The surface to be covered on ribosomal protein uL6 of Rubrobacter xylanophilus is built around a helix with exposed methionine and leucine side chains. A strand and arginine-bearing loops run beside it, and a second helix, rich in glutamine, adds a polar edge.

Target sequence: MSRIGRAPVEVPGGVSVEISARSVKVRGPKGELTVPVGRGVSVREEDGKLLVERSSDAPQHRAMHGLTRSLLHNAVVGVTDGFAKTLQISGVGYRAQLQGQNVVLQVGYSHPVTVQPREGIQLEVPNPTTIVVRGIDKQQVGQMAAEIRRVRPPEPYKGKGIRYEGEQVRRKVGKAG

The starting design is a three-helix minibinder of 75 residues: ESPAARRARRLARELRRRLRALAEVLRIDPEVQQRIYEHIDAVEELARQGAAGLGNLEEQQESLEMIFAYFDRLR

Computed backbone of the complex, before any changes:
């Protein structure tokens, strides 16, 4: 059994890492992120790759190894390319508009809903039915997208509301009939 | 059931509760969330089989506390 386990995390040019016992700081063109390293795993840099090693093949160490590798991969991608999540709005009269850094949603309530970006997040409205959430922290991007969707989730009959791009809207057949 | 197995089941239940509570306020990346559940399951399974010592449980609790703290900063 290899102590390194799965494939190494590639470290592209322009990315640097500072490895400590319980954390890895990842710095790239778009910013900096810090990733926790659990007990039972360690991280080292070799030949432009981050190698995650585990203390043993015990199930808990294998699980922590996979988790740590996933977090490191997300950090490297985030500080180089960034992450984006796209939302689509369905429904007559439903729309989004950018106001400064905020997004104002008109999605069927008696009042508009203003959404402020989380720290490190940029919101875009390329057209009135599309919202793009950008940032370097995959968790923050996903969180911001989820908060926006939660304002008016897609309803099960006509699919009106805010959904992720490509999301299958589940239908309640009995209610449709 | 041994005291260690009972302690591990209690720990696993607490960790799942905390993960669910985080998931109510945070959208954790599904792949990462799955790996956290797999870790909790591995801890519980080893204890159920009588393989886990108290040191292993403390090590796993410390690791997951650090991971939970990492996500808590995003709230």
């Amino acid at each position: 059994m290899s102590r390194i386990g799965r494939a190494p995390v590639e470290v592209p040019g322009g990315v640097s890492v500072e490895i400590s016992a319980r954390s890895v700081k990842v710095r790239g063109p778009k910013g900096e992120l810090t990733v926790p390293v659990g007990r039972g795993v360690s991280v080292r840099e070799e030949d432009g790759k981050l190698l995650v090693e585990r203390s043993s093949d015990a199930p808990q160490h294998r699980a922590m190894h996979g988790l740590t590798r996933s977090l490191l991969h997300n950090a490297v991608v985030g500080v180089t390319d960034g992450f984006a999540k796209t939302l689509q709005i369905s429904g007559v009269g439903y729309r989004a508009q950018l106001q400064g850094q905020n997004v104002v949603l008109q999605v069927g309530y008696s009042h508009p809903v203003t959404v402020q970006p989380r720290e490190g997040i940029q919101l875009e409205v390329p057209n009135p039915t599309t919202i793009v959430v950008r940032g370097i922290d995959k968790q923050q991007v996903g969180q911001m997208a989820a908060e926006i969707r939660r304002v008016r989730p897609p309803e099960p009959y006509k699919g009106k509301g805010i959904r992720y791009e490509g999301e299958q809207v589940r239908r309640k057949v009995g209610k449709a009939g | 059931e041994s005291p260690a197995a009972r302690r591990a089941r209690r720990l696993a239940r607490e960790l799942r509760r905390r993960l669910r509570a985080l998931a109510e306020v945070l959208r954790i990346d599904p792949e990462v969330q799955q790996r956290i559940y797999e870790h909790i399951d591995a801890v519980e399974e080893l204890a159920r089989q009588g393989a886990a010592g108290l040191g292993n449980l403390e090590e796993q609790q410390e690791s997951l506390e650090m991971i939970f703290a990492y996500f808590d900063r995003l709230r």

Binder helices 2 and 3 lie over the target's Met64, Leu67 and Leu71, while the end of helix 1 and the following loop meet the target's Gln139 and Gln143. Every structure and binding effect here is a computational prediction, plausible but unmeasured. Each variant is compared with the reference, meaning the best design up to that point.

I67A, in helix 3, is predicted to impair binding. The binder's Ile67 rests against the target's Pro36 and Leu67, whereas alanine only grazes that leucine. The small side chain probably leaves a hydrophobic patch underfilled, and isoleucine stays.

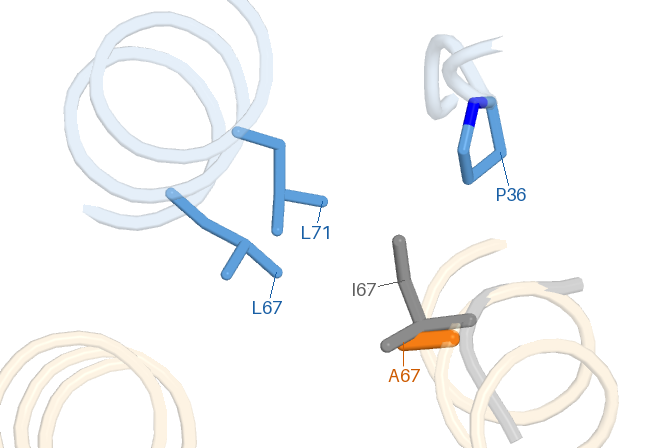
I67A beside target Pro36, Leu67 and Leu71, with the old side chain gray, the new one orange and target residues blue. Dashes in these pictures mark polar contacts in a single prediction; a bond that most other predictions lack is treated as absent in the text.

With F71V, one turn further along, computed binding goes down sharply. The binder's Phe71 lies against the target's Gln139, and with valine the complex can no longer be modelled reliably. A short, branched side chain presumably cannot replace the broad ring, so the swap is dropped.

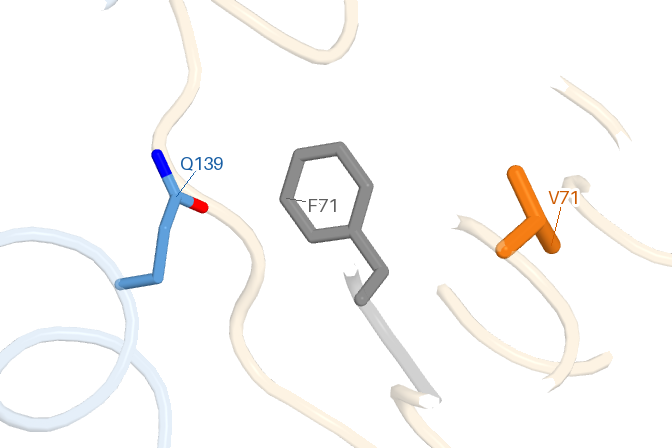
F71V, overlaid on the reference pose, beside target Gln139.

Pairing E59D with Y70W in helix 3 is predicted to be neutral. Aspartate still touches the target's Arg39 but loses glutamate's hydrogen bond to its His61. Tryptophan keeps tyrosine's contact with target Pro36, reaches Leu71 and hydrogen-bonds to the Thr34 backbone, while binder helix 2 loses some contact. Gains and losses may cancel, and the reference is unchanged.

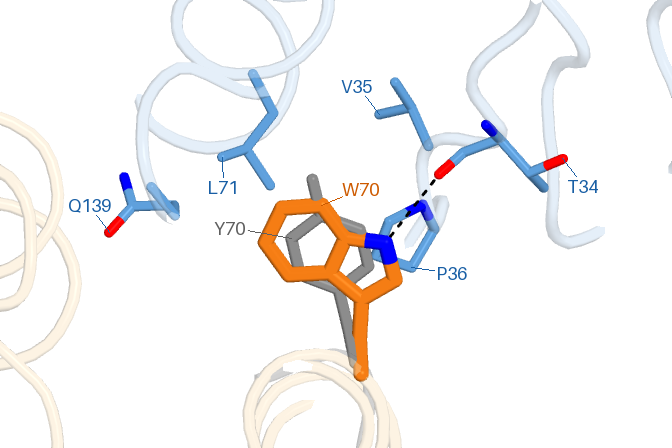
Y70W with target Thr34, Pro36 and Leu71.

S63T, also in helix 3, is predicted to be strongly deleterious. Threonine preserves serine's hydrogen bond to the backbone of target Arg39 and adds contact with Gly38 and Met64. Elsewhere, binder Glu62 gains a salt bridge, but binder His39 loses a hydrogen bond and binder Arg35 approaches the like-charged target Arg6. The extra methyl may nudge a close-fitting helix out of place. Serine is retained.

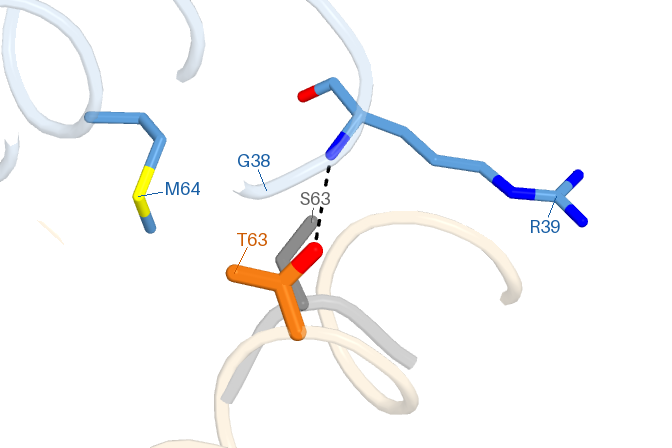
S63T with target Gly38, Arg39 and Met64.

The helix 2 swap R35T is predicted to be harmful. Both side chains lie on the target's Gly66 and Leu67, but threonine lacks arginine's hydrogen bond to its Ser70, and binder His39 loses its bond to the backbone of target Gln60. Greater reach may be useful here, and arginine stays.

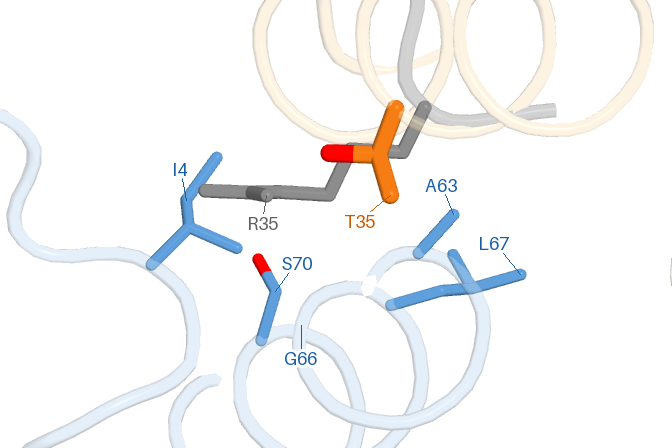
R35T with target Gly66, Leu67 and Ser70.

Computed binding goes down when L26N in helix 1 accompanies Y70M. Asparagine gives up leucine's contact with target Gln143. The binder settles differently, with methionine on the target's Met64, Leu67, Thr68 and Leu71 instead of its Pro36. Neither swap can be blamed alone, and neither is kept.

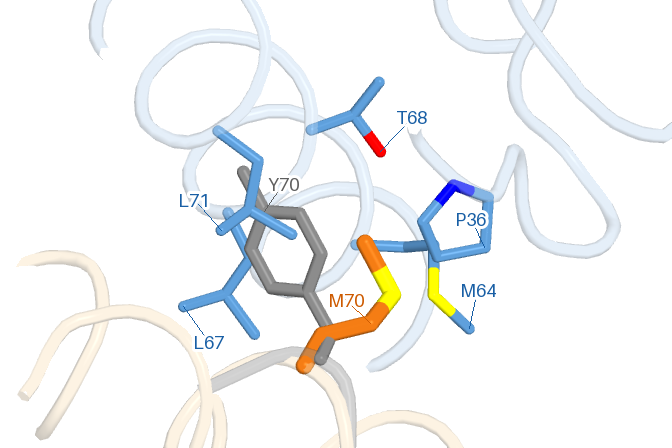
Y70M with target Pro36, Met64, Leu67 and Leu71, the old binder overlaid on the new pose.

E62W and M66F, a turn apart in helix 3, are predicted to impair binding greatly. Phenylalanine touches target Arg22 as methionine does, while tryptophan replaces the salt bridge to target Arg39 with simple packing. Losing that charge pair is a plausible cause, although the added bulk of either ring could matter. Both swaps are discarded.

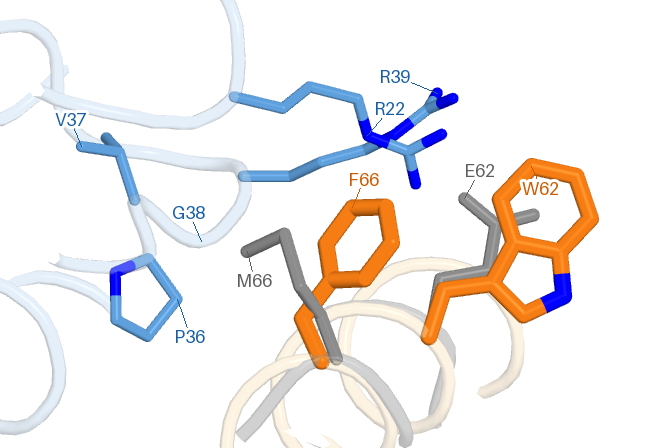
E62W and M66F with target Arg22, Pro36 and Arg39.

V25S in helix 1, together with E38R in helix 2, is predicted to be beneficial. Valine's backbone hydrogen bond to target Gln143 gives way to a faint contact from serine, and binder position 38 only skims target Ala63 before and after. Binder Val32 also leaves target Leu67, and binder Arg35 loses its bond to target Ser70. These contacts do not explain the gain. The variant becomes the reference.

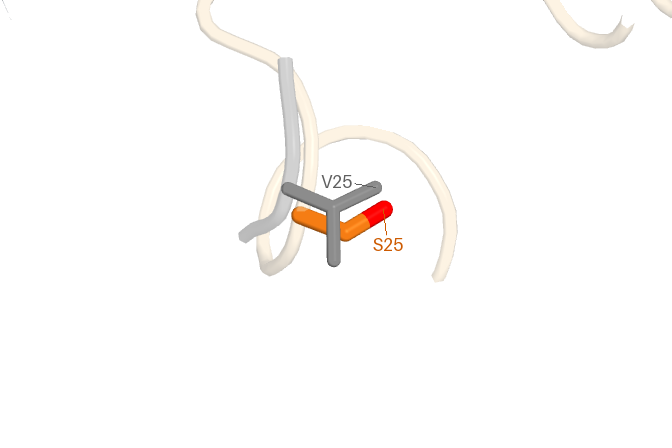
V25S, with no target residue near enough to draw.

On this background, R35Y with F71Y is predicted to be harmless but brings no gain. Binder Tyr35 covers the target's Gly66 and Leu67 as arginine does and adds Ala63, while binder Tyr71 keeps the ring contact with target Gln139. Both positions seem to accept another large side chain, in contrast to the earlier small ones. The reference stands.

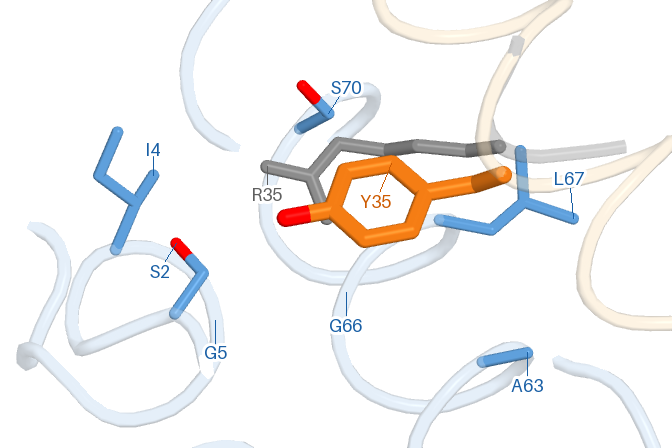
R35Y with target Ala63, Gly66, Leu67 and Ser70.

Combining R27K in the loop with Q60L in helix 3 is predicted to be very harmful. Lysine reproduces arginine's backbone hydrogen bonds to target Gln139 and Gln143 and its contact with Ala146. Leucine, however, loses the contact that binder Gln60 makes with the target's own Gln60. Suspicion falls on the leucine, though the pair cannot establish this, and neither is kept.

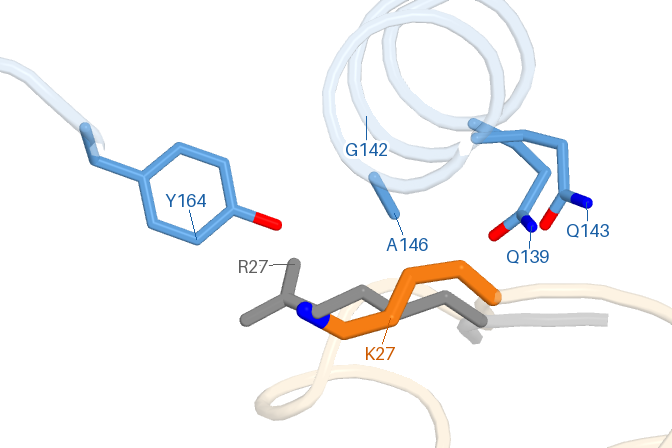
R27K with target Gln139, Gln143 and Ala146.

For Q60N with E62W, computed binding goes down steeply. Asparagine still touches target Gln60. Tryptophan lies against the target's Arg22 and Arg39 but cannot form glutamate's salt bridge. Both rejected variants containing E62W share that loss, which suggests that the negative charge matters, although it is not tested alone.

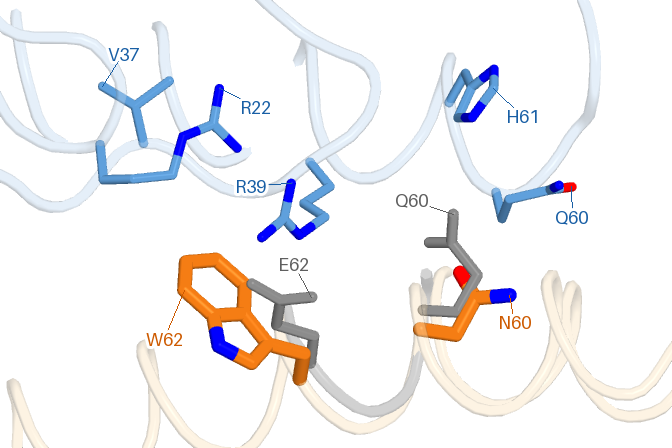
Q60N and E62W with target Arg22, Arg39 and Gln60.

S25F with Q60F is predicted to improve binding. Binder Phe25 rests on target Gln143, which serine hardly reaches, and binder Phe60 keeps the contact with target Gln60 while extending to Met64. The binder's loop also rearranges its contacts: Arg27 loses its backbone hydrogen bonds, Ile28 meets target Gly142, and Asp29 bonds to target Gln139. The rings probably bury more surface, though their shares cannot be separated. Both enter the reference.

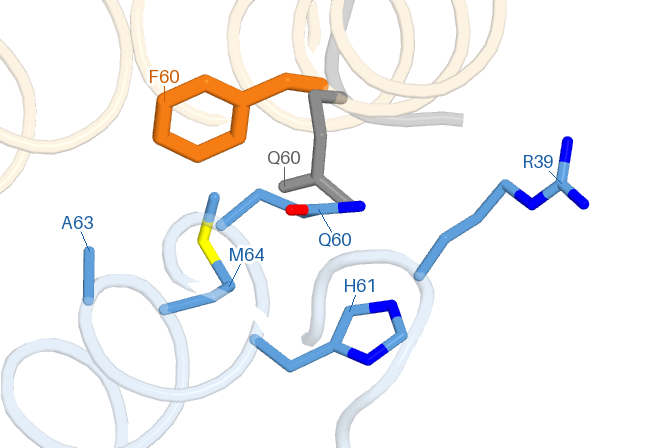
Q60F with target Arg39, Gln60 and Met64.

M66L, on its own in helix 3, is predicted to be helpful. Methionine leans on target Arg22, whereas leucine lightly brushes the target's Arg22, Pro36, Val37 and Gly38. Further away, binder Glu31 trades a hydrogen bond to target Ser70 for a salt bridge with target Lys138. A compact, less flexible side chain may let the helix seat better, and leucine is carried forward.

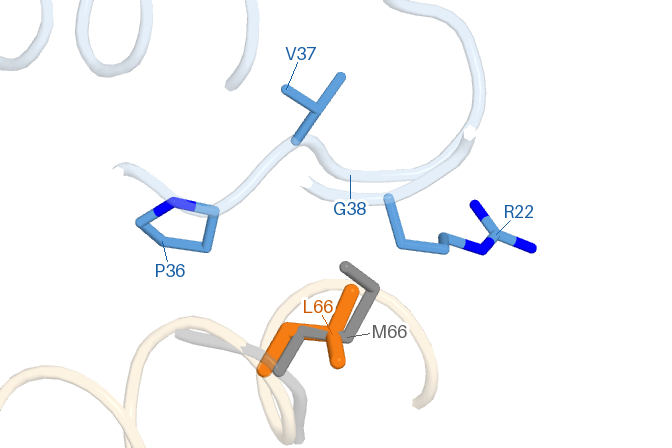
M66L with target Arg22, Pro36, Val37 and Gly38.

V32M in helix 2 plus S63H is predicted to be severely deleterious. In the reference, binder Val32 sits lightly near target Leu67 and Leu71, and binder Ser63 fits against target Gly38 and Met64 while bonding to the Arg39 backbone. The variant has no dependable docked structure. Crowding at position 63 would agree with the threonine result, but methionine may contribute. Both are dropped.

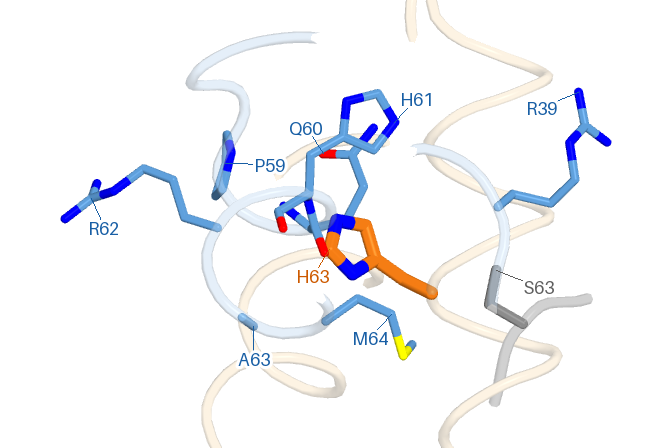
S63H, overlaid on the reference pose, with target Arg39, His61 and Met64.

L64R in helix 3 sends computed binding far down. Binder Leu64 makes only glancing contact with target Met64, yet with arginine the binder's placement becomes uncertain. The leucine may support the binder's own core, or a charge may be unwelcome beside this hydrophobic surface. Leucine remains.

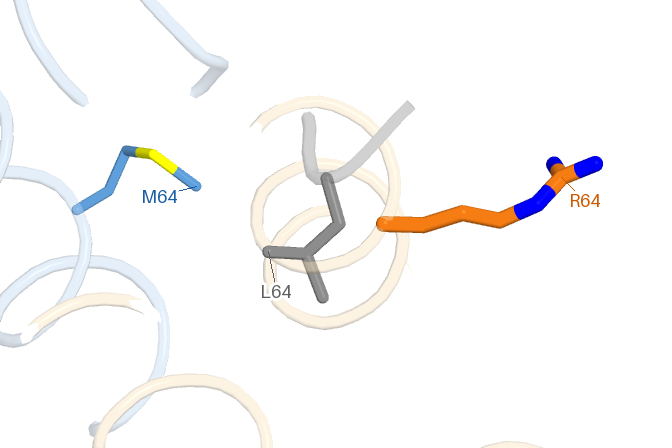
L64R, overlaid on the reference pose, beside target Met64.

L46Y in helix 2 is predicted to impair binding severely. Binder Leu46 nestles against the target's Pro59 and Gln60, and no trustworthy arrangement emerges with tyrosine. Its longer, rigid ring may not fit that space, and it is not adopted.

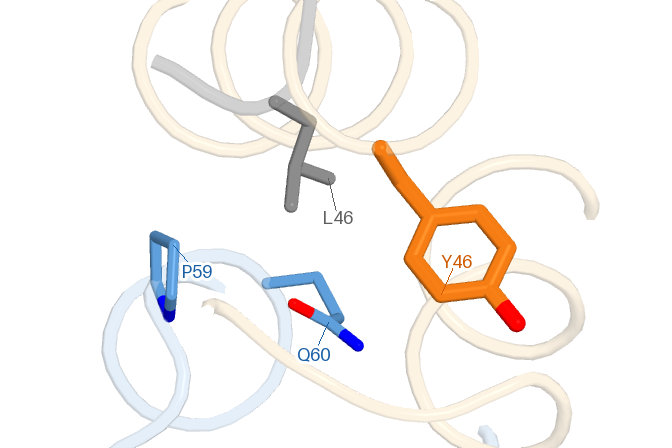
L46Y, overlaid on the reference pose, with target Pro59 and Gln60.

E31T in helix 2, combined with L66R, is predicted to be highly deleterious. Threonine removes the charge that pairs with target Lys138, and arginine puts a positive charge where leucine sits near target Arg22. Either could hurt electrostatically, but the modelled complex is too uncertain to show new contacts. The reference stays.

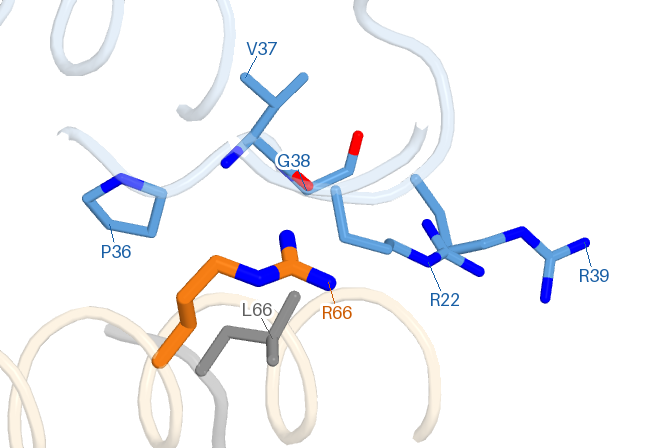
L66R, overlaid on the reference pose, with target Arg22, Pro36 and Arg39.

The best design overall carries V25F, E38R, Q60F and M66L relative to the start. Its interface is modelled with confidence, and its predicted binding is far better than that of the starting design.

Final sequence: ESPAARRARRLARELRRRLRALAEFLRIDPEVQQRIYRHIDAVEELARQGAAGLGNLEEFQESLELIFAYFDRLR

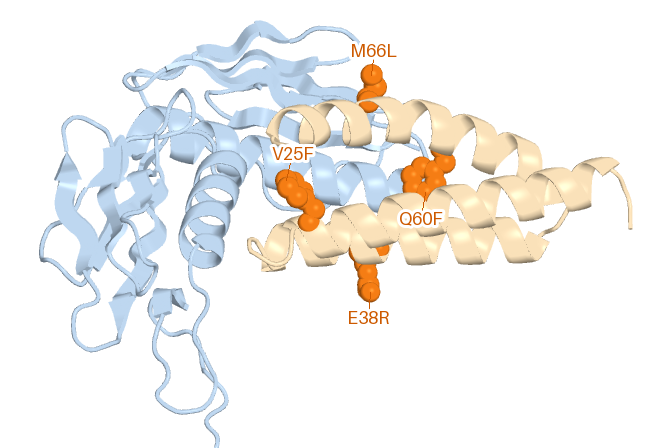
The final complex, with the target pale blue, the binder pale orange and side chains that differ from the start as orange spheres.

For this target, the predictions favor a binder anchored by helix 3, with a substantial hydrophobic side chain at 67, an aromatic ring at 71 and a small serine at 63 that bonds to the target backbone. Leucine suits binder positions 46, 64 and 66, position 35 appears to need a large side chain, and phenylalanines at 25 and 60 are favored as a pair. Around this center, binder Glu62 and Glu31 answer the target's Arg39 and Lys138, although the evidence for needing them comes from paired swaps. The predictions argue against shrinking binder positions 35, 67 or 71, enlarging 46 or 63, removing those acidic partners, or placing arginine at 64 and possibly 66.